Student: The starting design is a nanobody against a DUF551 domain-containing protein from Enterobacterales. How does it sit?

Nanobody: EVQLVESGGGLVQPGGSLRLSCAASGRTFNIVFMAWYRQAPGKGRELVAGIFNSGYTIYADSVKGRFTISRDNAKNTLYLQMNSLRPEDTAVYYCAAFRVVPRGSGGGRRHEKSYWGQGTLVTVSS

Target: MNDNNYHGMQWVSVDKRLPKPIYPEKYLTLLLCLNSRTFVCGGYEEDKFWLDGNELDNVTHWQYVPLTPERGGIVEK

Tutor: Its CDR3 reaches target Tyr27, Thr29 and the acidic Glu45, Glu46 and Asp52, with binder Glu112 amid a web of hydrogen bonds. CDR2 lies against target Leu31 and the Val65 to Thr68 loop, CDR1 meets target Leu31 and Cys41, and the framework covers target Phe39. Numbering is sequential along each chain. All structures and binding effects here are computed, so experiments could disagree.

Student: The start is our reference. What does binder Phe98 to His do?

Tutor: Phe98, in CDR3, rests on target Val40, Cys41 and Leu51. The mutation is predicted to weaken binding greatly. No reliable pose emerges, but histidine is probably too polar for this greasy patch.

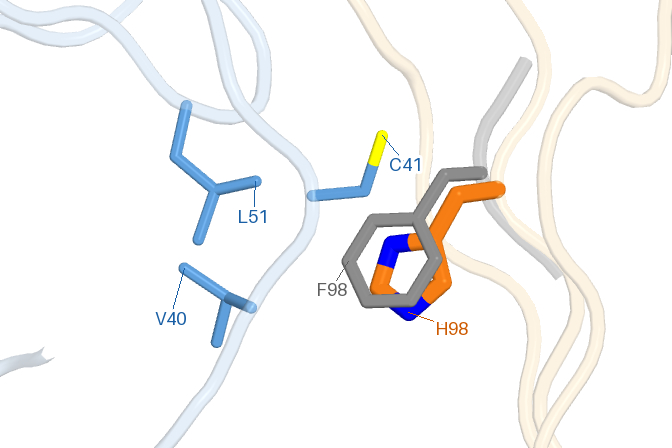
Binder Phe98 to His near target Val40, Cys41 and Leu51, with the old side chain gray, the new one orange and target residues blue. The close-ups each come from a single predicted structure, whose polar contacts are dashed; some don't hold up in repeat predictions, and the text doesn't count them.

Student: What about Asn30 to Ser with Ser114 to Glu?

Tutor: Asn30, in CDR1, grazes target Gly73 and Ile74, while Ser114, in CDR3, hydrogen-bonds to target Asp52 through backbone and side chain. The pair is expected to hurt badly, and its placement is uncertain. Glutamate may repel Asp52, though this round cannot separate the mutations.

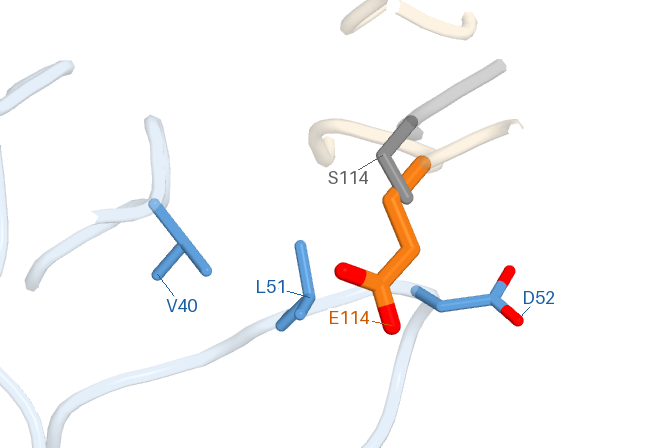
Binder Ser114 to Glu near target Val40, Leu51 and Asp52.

Student: And Phe52 to Tyr, in CDR2?

Tutor: Phe52 lies against target Leu31 and Val65. Tyrosine is predicted to destabilize the complex. There is no dependable pose, but burying a hydroxyl among nonpolar side chains could be costly.

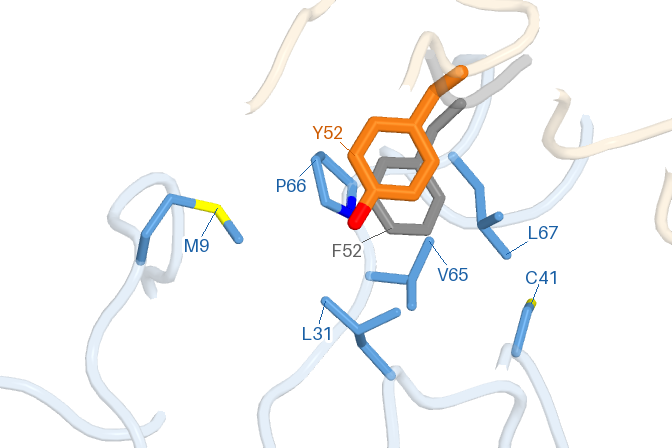
Binder Phe52 to Tyr near target Leu31, Val65 and Leu67.

Student: How does Arg103 to Ser fare?

Tutor: This CDR3 arginine forms a salt bridge with target Glu45. Predicted binding is about the same, so the reference stays. Serine finds no lasting partner, and binder Arg45 loses its backbone hydrogen bond to target Thr38. The salt bridge seems dispensable here.

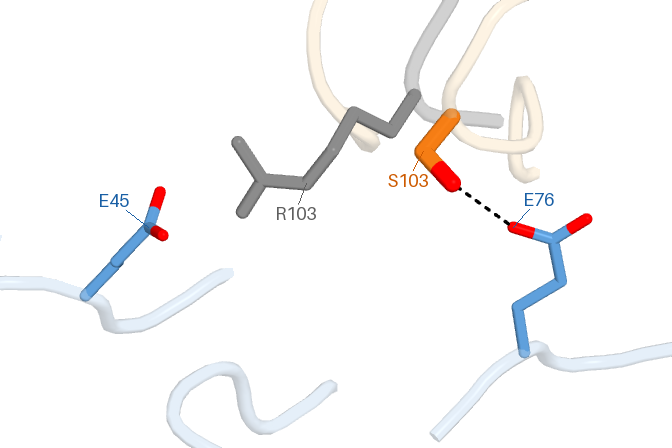
Binder Arg103 to Ser near target Glu45 and Glu76.

Student: What if Phe33 becomes Leu?

Tutor: Phe33, in CDR1, touches target Leu31 and Cys41. The mutation is expected neither to help nor to hurt, and is not kept. Leucine holds only Cys41, which binder Val32 also reaches as the pose shifts, while hydrogen bonds from binder Arg45, Asn53 and the Glu112 backbone drop out. A smaller hydrophobic residue apparently suffices.

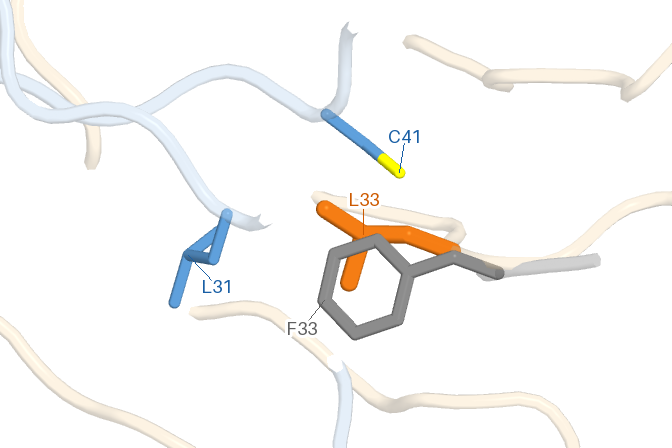
Binder Phe33 to Leu near target Leu31 and Cys41.

Student: And Arg109 to Leu?

Tutor: Arg109, in CDR3, forms salt bridges with target Glu45 and Glu46 and leans on Trp50. Leucine is predicted to weaken binding. Its pose is unresolved, but losing a positive charge beside those acids is a plausible cause.

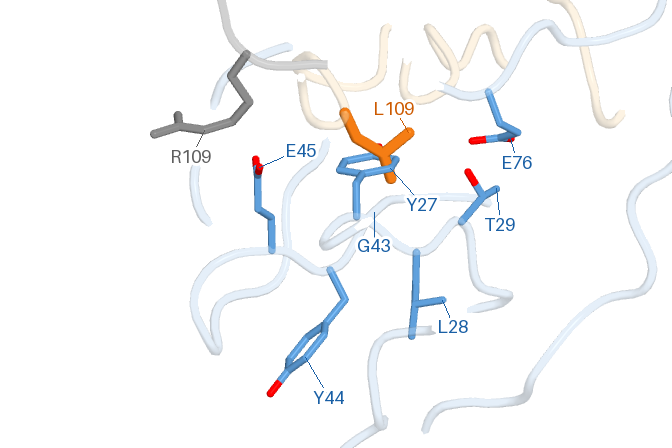
Binder Arg109 to Leu, overlaid on the reference pose, near target Tyr27, Thr29 and Glu45.

Student: What does Ser114 to Thr do?

Tutor: Ser114 is the residue hydrogen-bonded to target Asp52. Threonine is predicted to destabilize the complex severely, leaving no trustworthy pose. Since it keeps a hydroxyl, the trouble may be its branching next to the backbone.

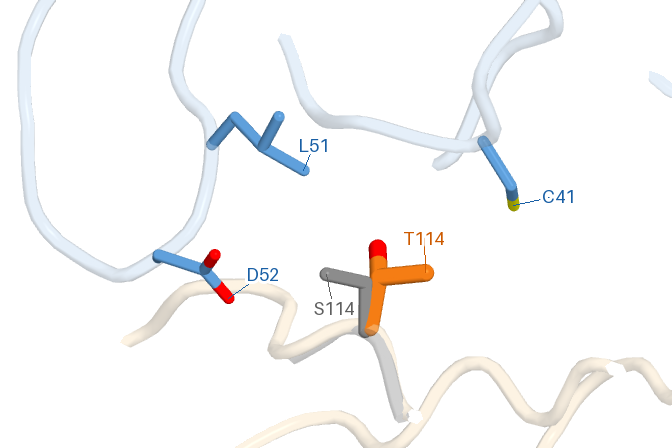
Binder Ser114 to Thr near target Cys41, Leu51 and Asp52.

Student: How about Ile31 to Tyr, in CDR1?

Tutor: Ile31 only brushes target Gly72 and Ile74. Predicted binding hardly moves, and the reference stands. Tyrosine makes no stable contact, although binder His111 now touches target Asp52. Position 31 looks peripheral.

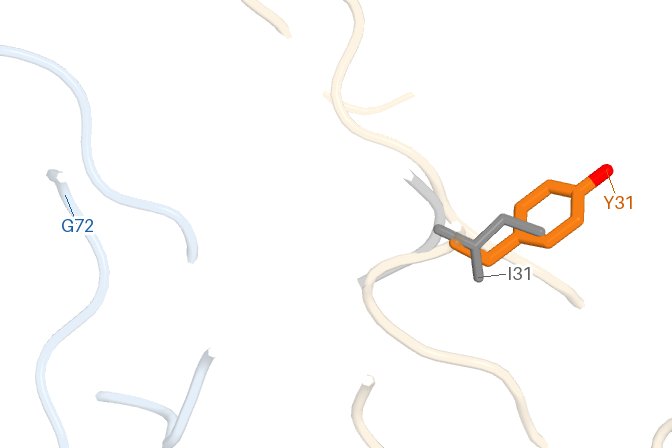
Binder Ile31 to Tyr near target Gly72.

Student: Suppose Asn53 to Ser accompanies Ser114 to Thr?

Tutor: Asn53, in CDR2, hydrogen-bonds to the backbone of target Thr68, and Ser114 holds target Asp52. Together the mutations are expected to hurt greatly, with no clear pose. Threonine alone already carries a large penalty, so this says little about position 53.

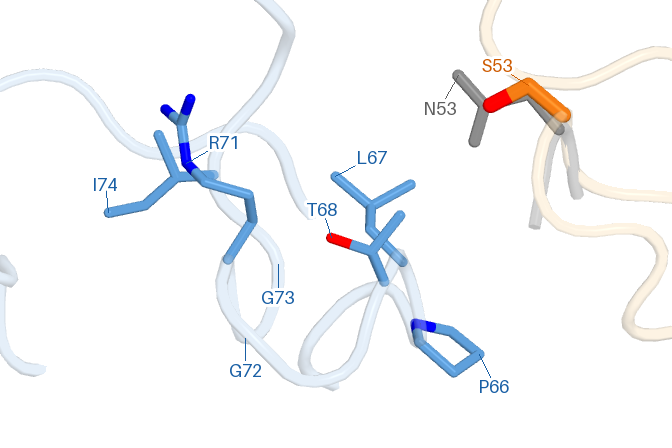
Binder Asn53 to Ser near target Pro66, Leu67 and Thr68.

Student: And Arg109 to Tyr?

Tutor: This replaces the arginine that meets target Glu45, Glu46 and Trp50. It is predicted to weaken binding sharply. The geometry is uncertain, but tyrosine lacks the charge, and its rigid ring may be harder to accommodate than leucine.

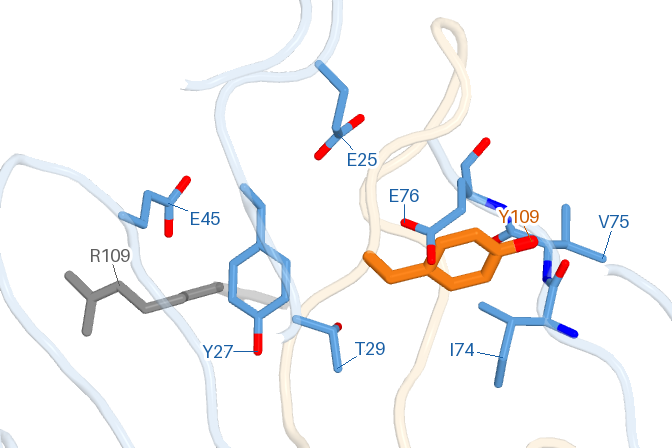
Binder Arg109 to Tyr, overlaid on the reference pose, near target Tyr27, Thr29 and Glu45.

Student: What happens with Val100 to Leu?

Tutor: Val100, in CDR3, scarcely reaches target Thr29. Leucine is predicted to strengthen binding, and this variant becomes the reference. Leu100 settles against target Tyr27, probably thanks to its longer reach. Binder His111 gains contact with target Asp52 and Gly53, and binder Glu112 with target Cys41, while binder Phe33 leaves target Leu31.

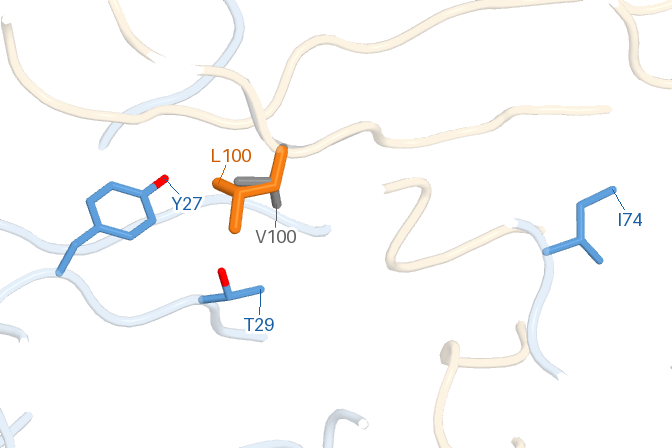
Binder Val100 to Leu near target Tyr27, Thr29 and Ile74.

Student: On that reference, what about Phe29 to Asp with Phe98 to Tyr?

Tutor: Phe29, in CDR1, has no persistent target contact, and Phe98 covers target Val40, Cys41 and Leu51. The pair is predicted to stabilize the complex, so both carry forward. Tyr98 keeps those partners, and Asp29 has no steady one. The pose shifts, parting binder Arg45 from target Thr38 and binder Glu112 from target Cys41. The contacts do not clearly explain the gain, and neither mutation can take sole credit.

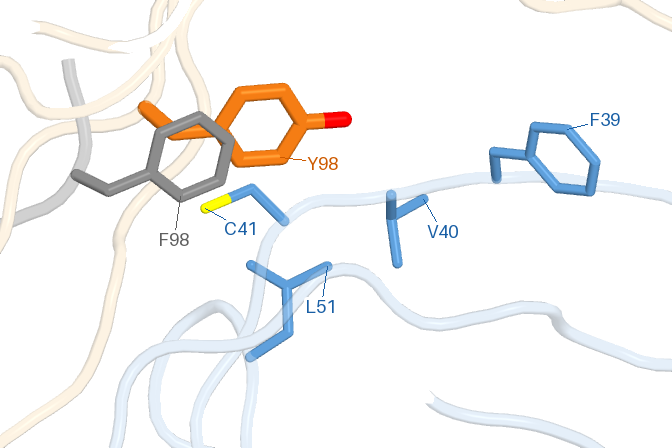
Binder Phe98 to Tyr near target Phe39, Val40, Cys41 and Leu51.

Student: And Ser54 to His, in CDR2?

Tutor: Ser54 hydrogen-bonds to the backbone of target Pro66 and nestles against Pro66 and Leu67. Predicted stability is essentially unchanged, so serine stays. Histidine keeps the bond but not the packing. Binder Asn53 loses target Thr68, while binder His111 gains a bond to the backbone of target Gly53, perhaps offsetting the losses.

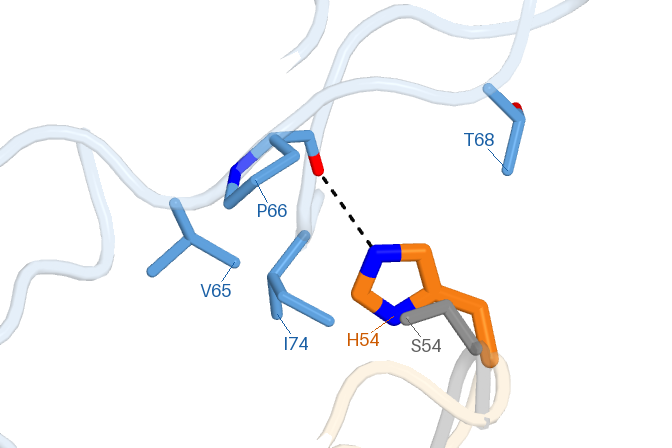
Binder Ser54 to His, with the old binder overlaid on the new pose, near target Val65, Pro66 and Thr68.

Student: What does Ser114 to Lys do?

Tutor: Ser114 still bonds to target Asp52 through backbone and side chain. Lysine is expected to make little difference and is not adopted. Only the backbone bond survives. Binder Tyr56 gains target Met9, and binder Arg103 loses its salt bridge to target Glu45. A flexible, positive side chain near Asp52 may make up for the missing hydroxyl, though the reference has changed since the glutamate and threonine rounds.

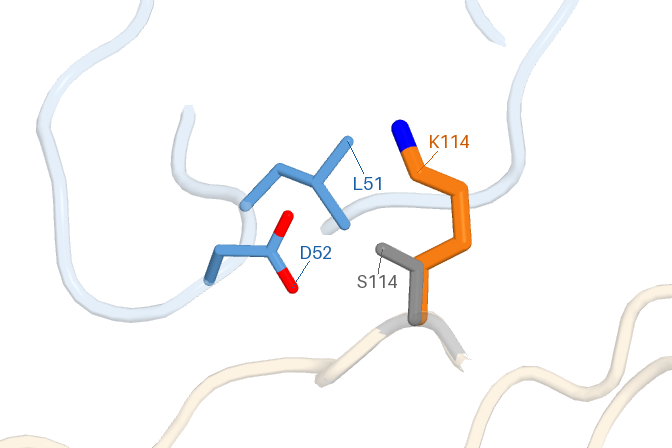
Binder Ser114 to Lys near target Leu51 and Asp52.

Student: How does His111 to Thr fare?

Tutor: His111, in CDR3, rests against target Asp52 and Gly53. Threonine is expected to help, and joins the reference. It hydrogen-bonds to the backbone of both while still touching Gly53, so a short polar side chain seems to suit this loop. Binder Arg103 now lies on target Trp50 and Gly53. Binder Arg109 gives up Trp50 and its salt bridge to target Glu45, but gains packing against target Glu46.

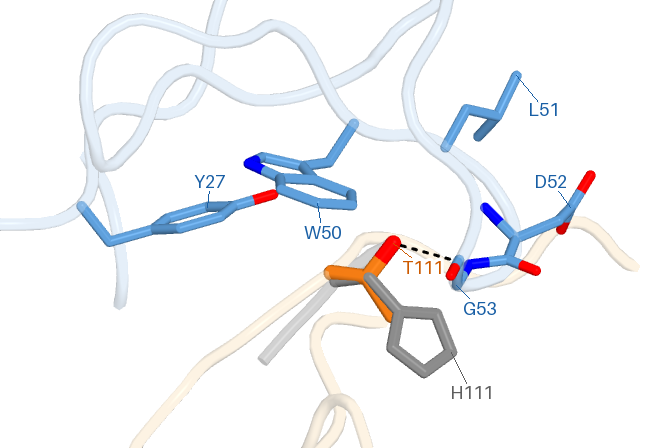
Binder His111 to Thr near target Trp50, Asp52 and Gly53.

Student: And Thr111 to Pro with Glu112 to Pro?

Tutor: Thr111 makes those bonds to target Asp52 and Gly53. Glu112 hydrogen-bonds to target Tyr27, Thr29 and the backbones of Gly43 and Asp52, and also touches Gly42. The prolines are predicted to destabilize the complex greatly, so the reference holds. In a shifted pose, Pro111 touches target Trp50, while Pro112 meets target Cys41 and Gly42 and keeps the Asp52 backbone bond. Binder Leu100 and Arg103 lose packing. Lost hydrogen bonds and a stiffened loop are likely causes, but neither proline is tested alone.

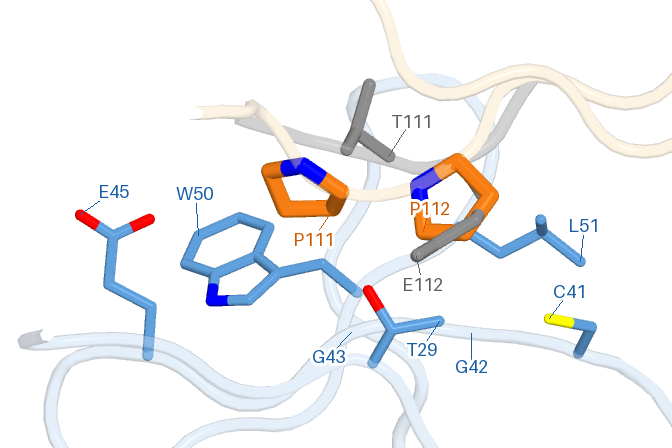
Binder Thr111 to Pro and Glu112 to Pro near target Thr29, Cys41, Gly42 and Trp50.

Student: Which design is best overall?

Tutor: The one combining Phe29 to Asp, Phe98 to Tyr, Val100 to Leu and His111 to Thr. Together they are predicted to strengthen binding greatly over the start, with a confidently modelled interface.

Its sequence: EVQLVESGGGLVQPGGSLRLSCAASGRTDNIVFMAWYRQAPGKGRELVAGIFNSGYTIYADSVKGRFTISRDNAKNTLYLQMNSLRPEDTAVYYCAAYRLVPRGSGGGRRTEKSYWGQGTLVTVSS

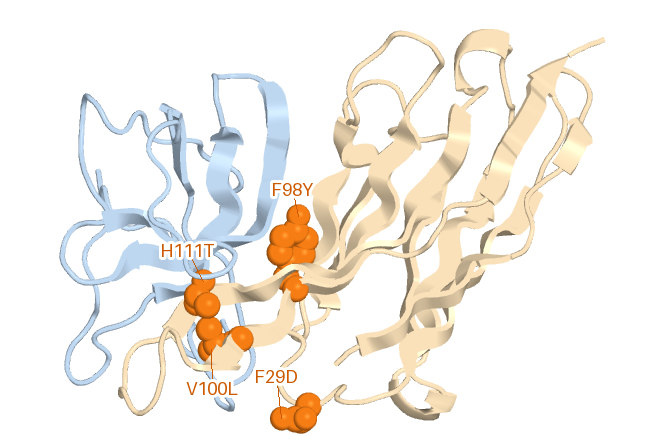
The whole final complex, with the target pale blue, the binder pale orange and side chains that differ from the start as orange spheres.

Student: So what does this target want from a binder?

Tutor: The predictions favor an interface carried largely by CDR3. That means a phenylalanine or tyrosine ring at binder position 98 over target Val40, Cys41 and Leu51, and leucine at 100 reaching target Tyr27. They also favor arginine at 109 beside the target's glutamates, threonine at 111 bonding to the target backbone, and probably glutamate at 112. Serine suits 114, with lysine tolerated in a later reference, and CDR2 does better with a nonpolar ring at 52. Binder positions 31, 33, 54 and 103 accept the replacements tried.

The predictions argue against histidine at 98, tyrosine at 52, leucine or tyrosine at 109, threonine and possibly glutamate at 114, and paired prolines at 111 and 112.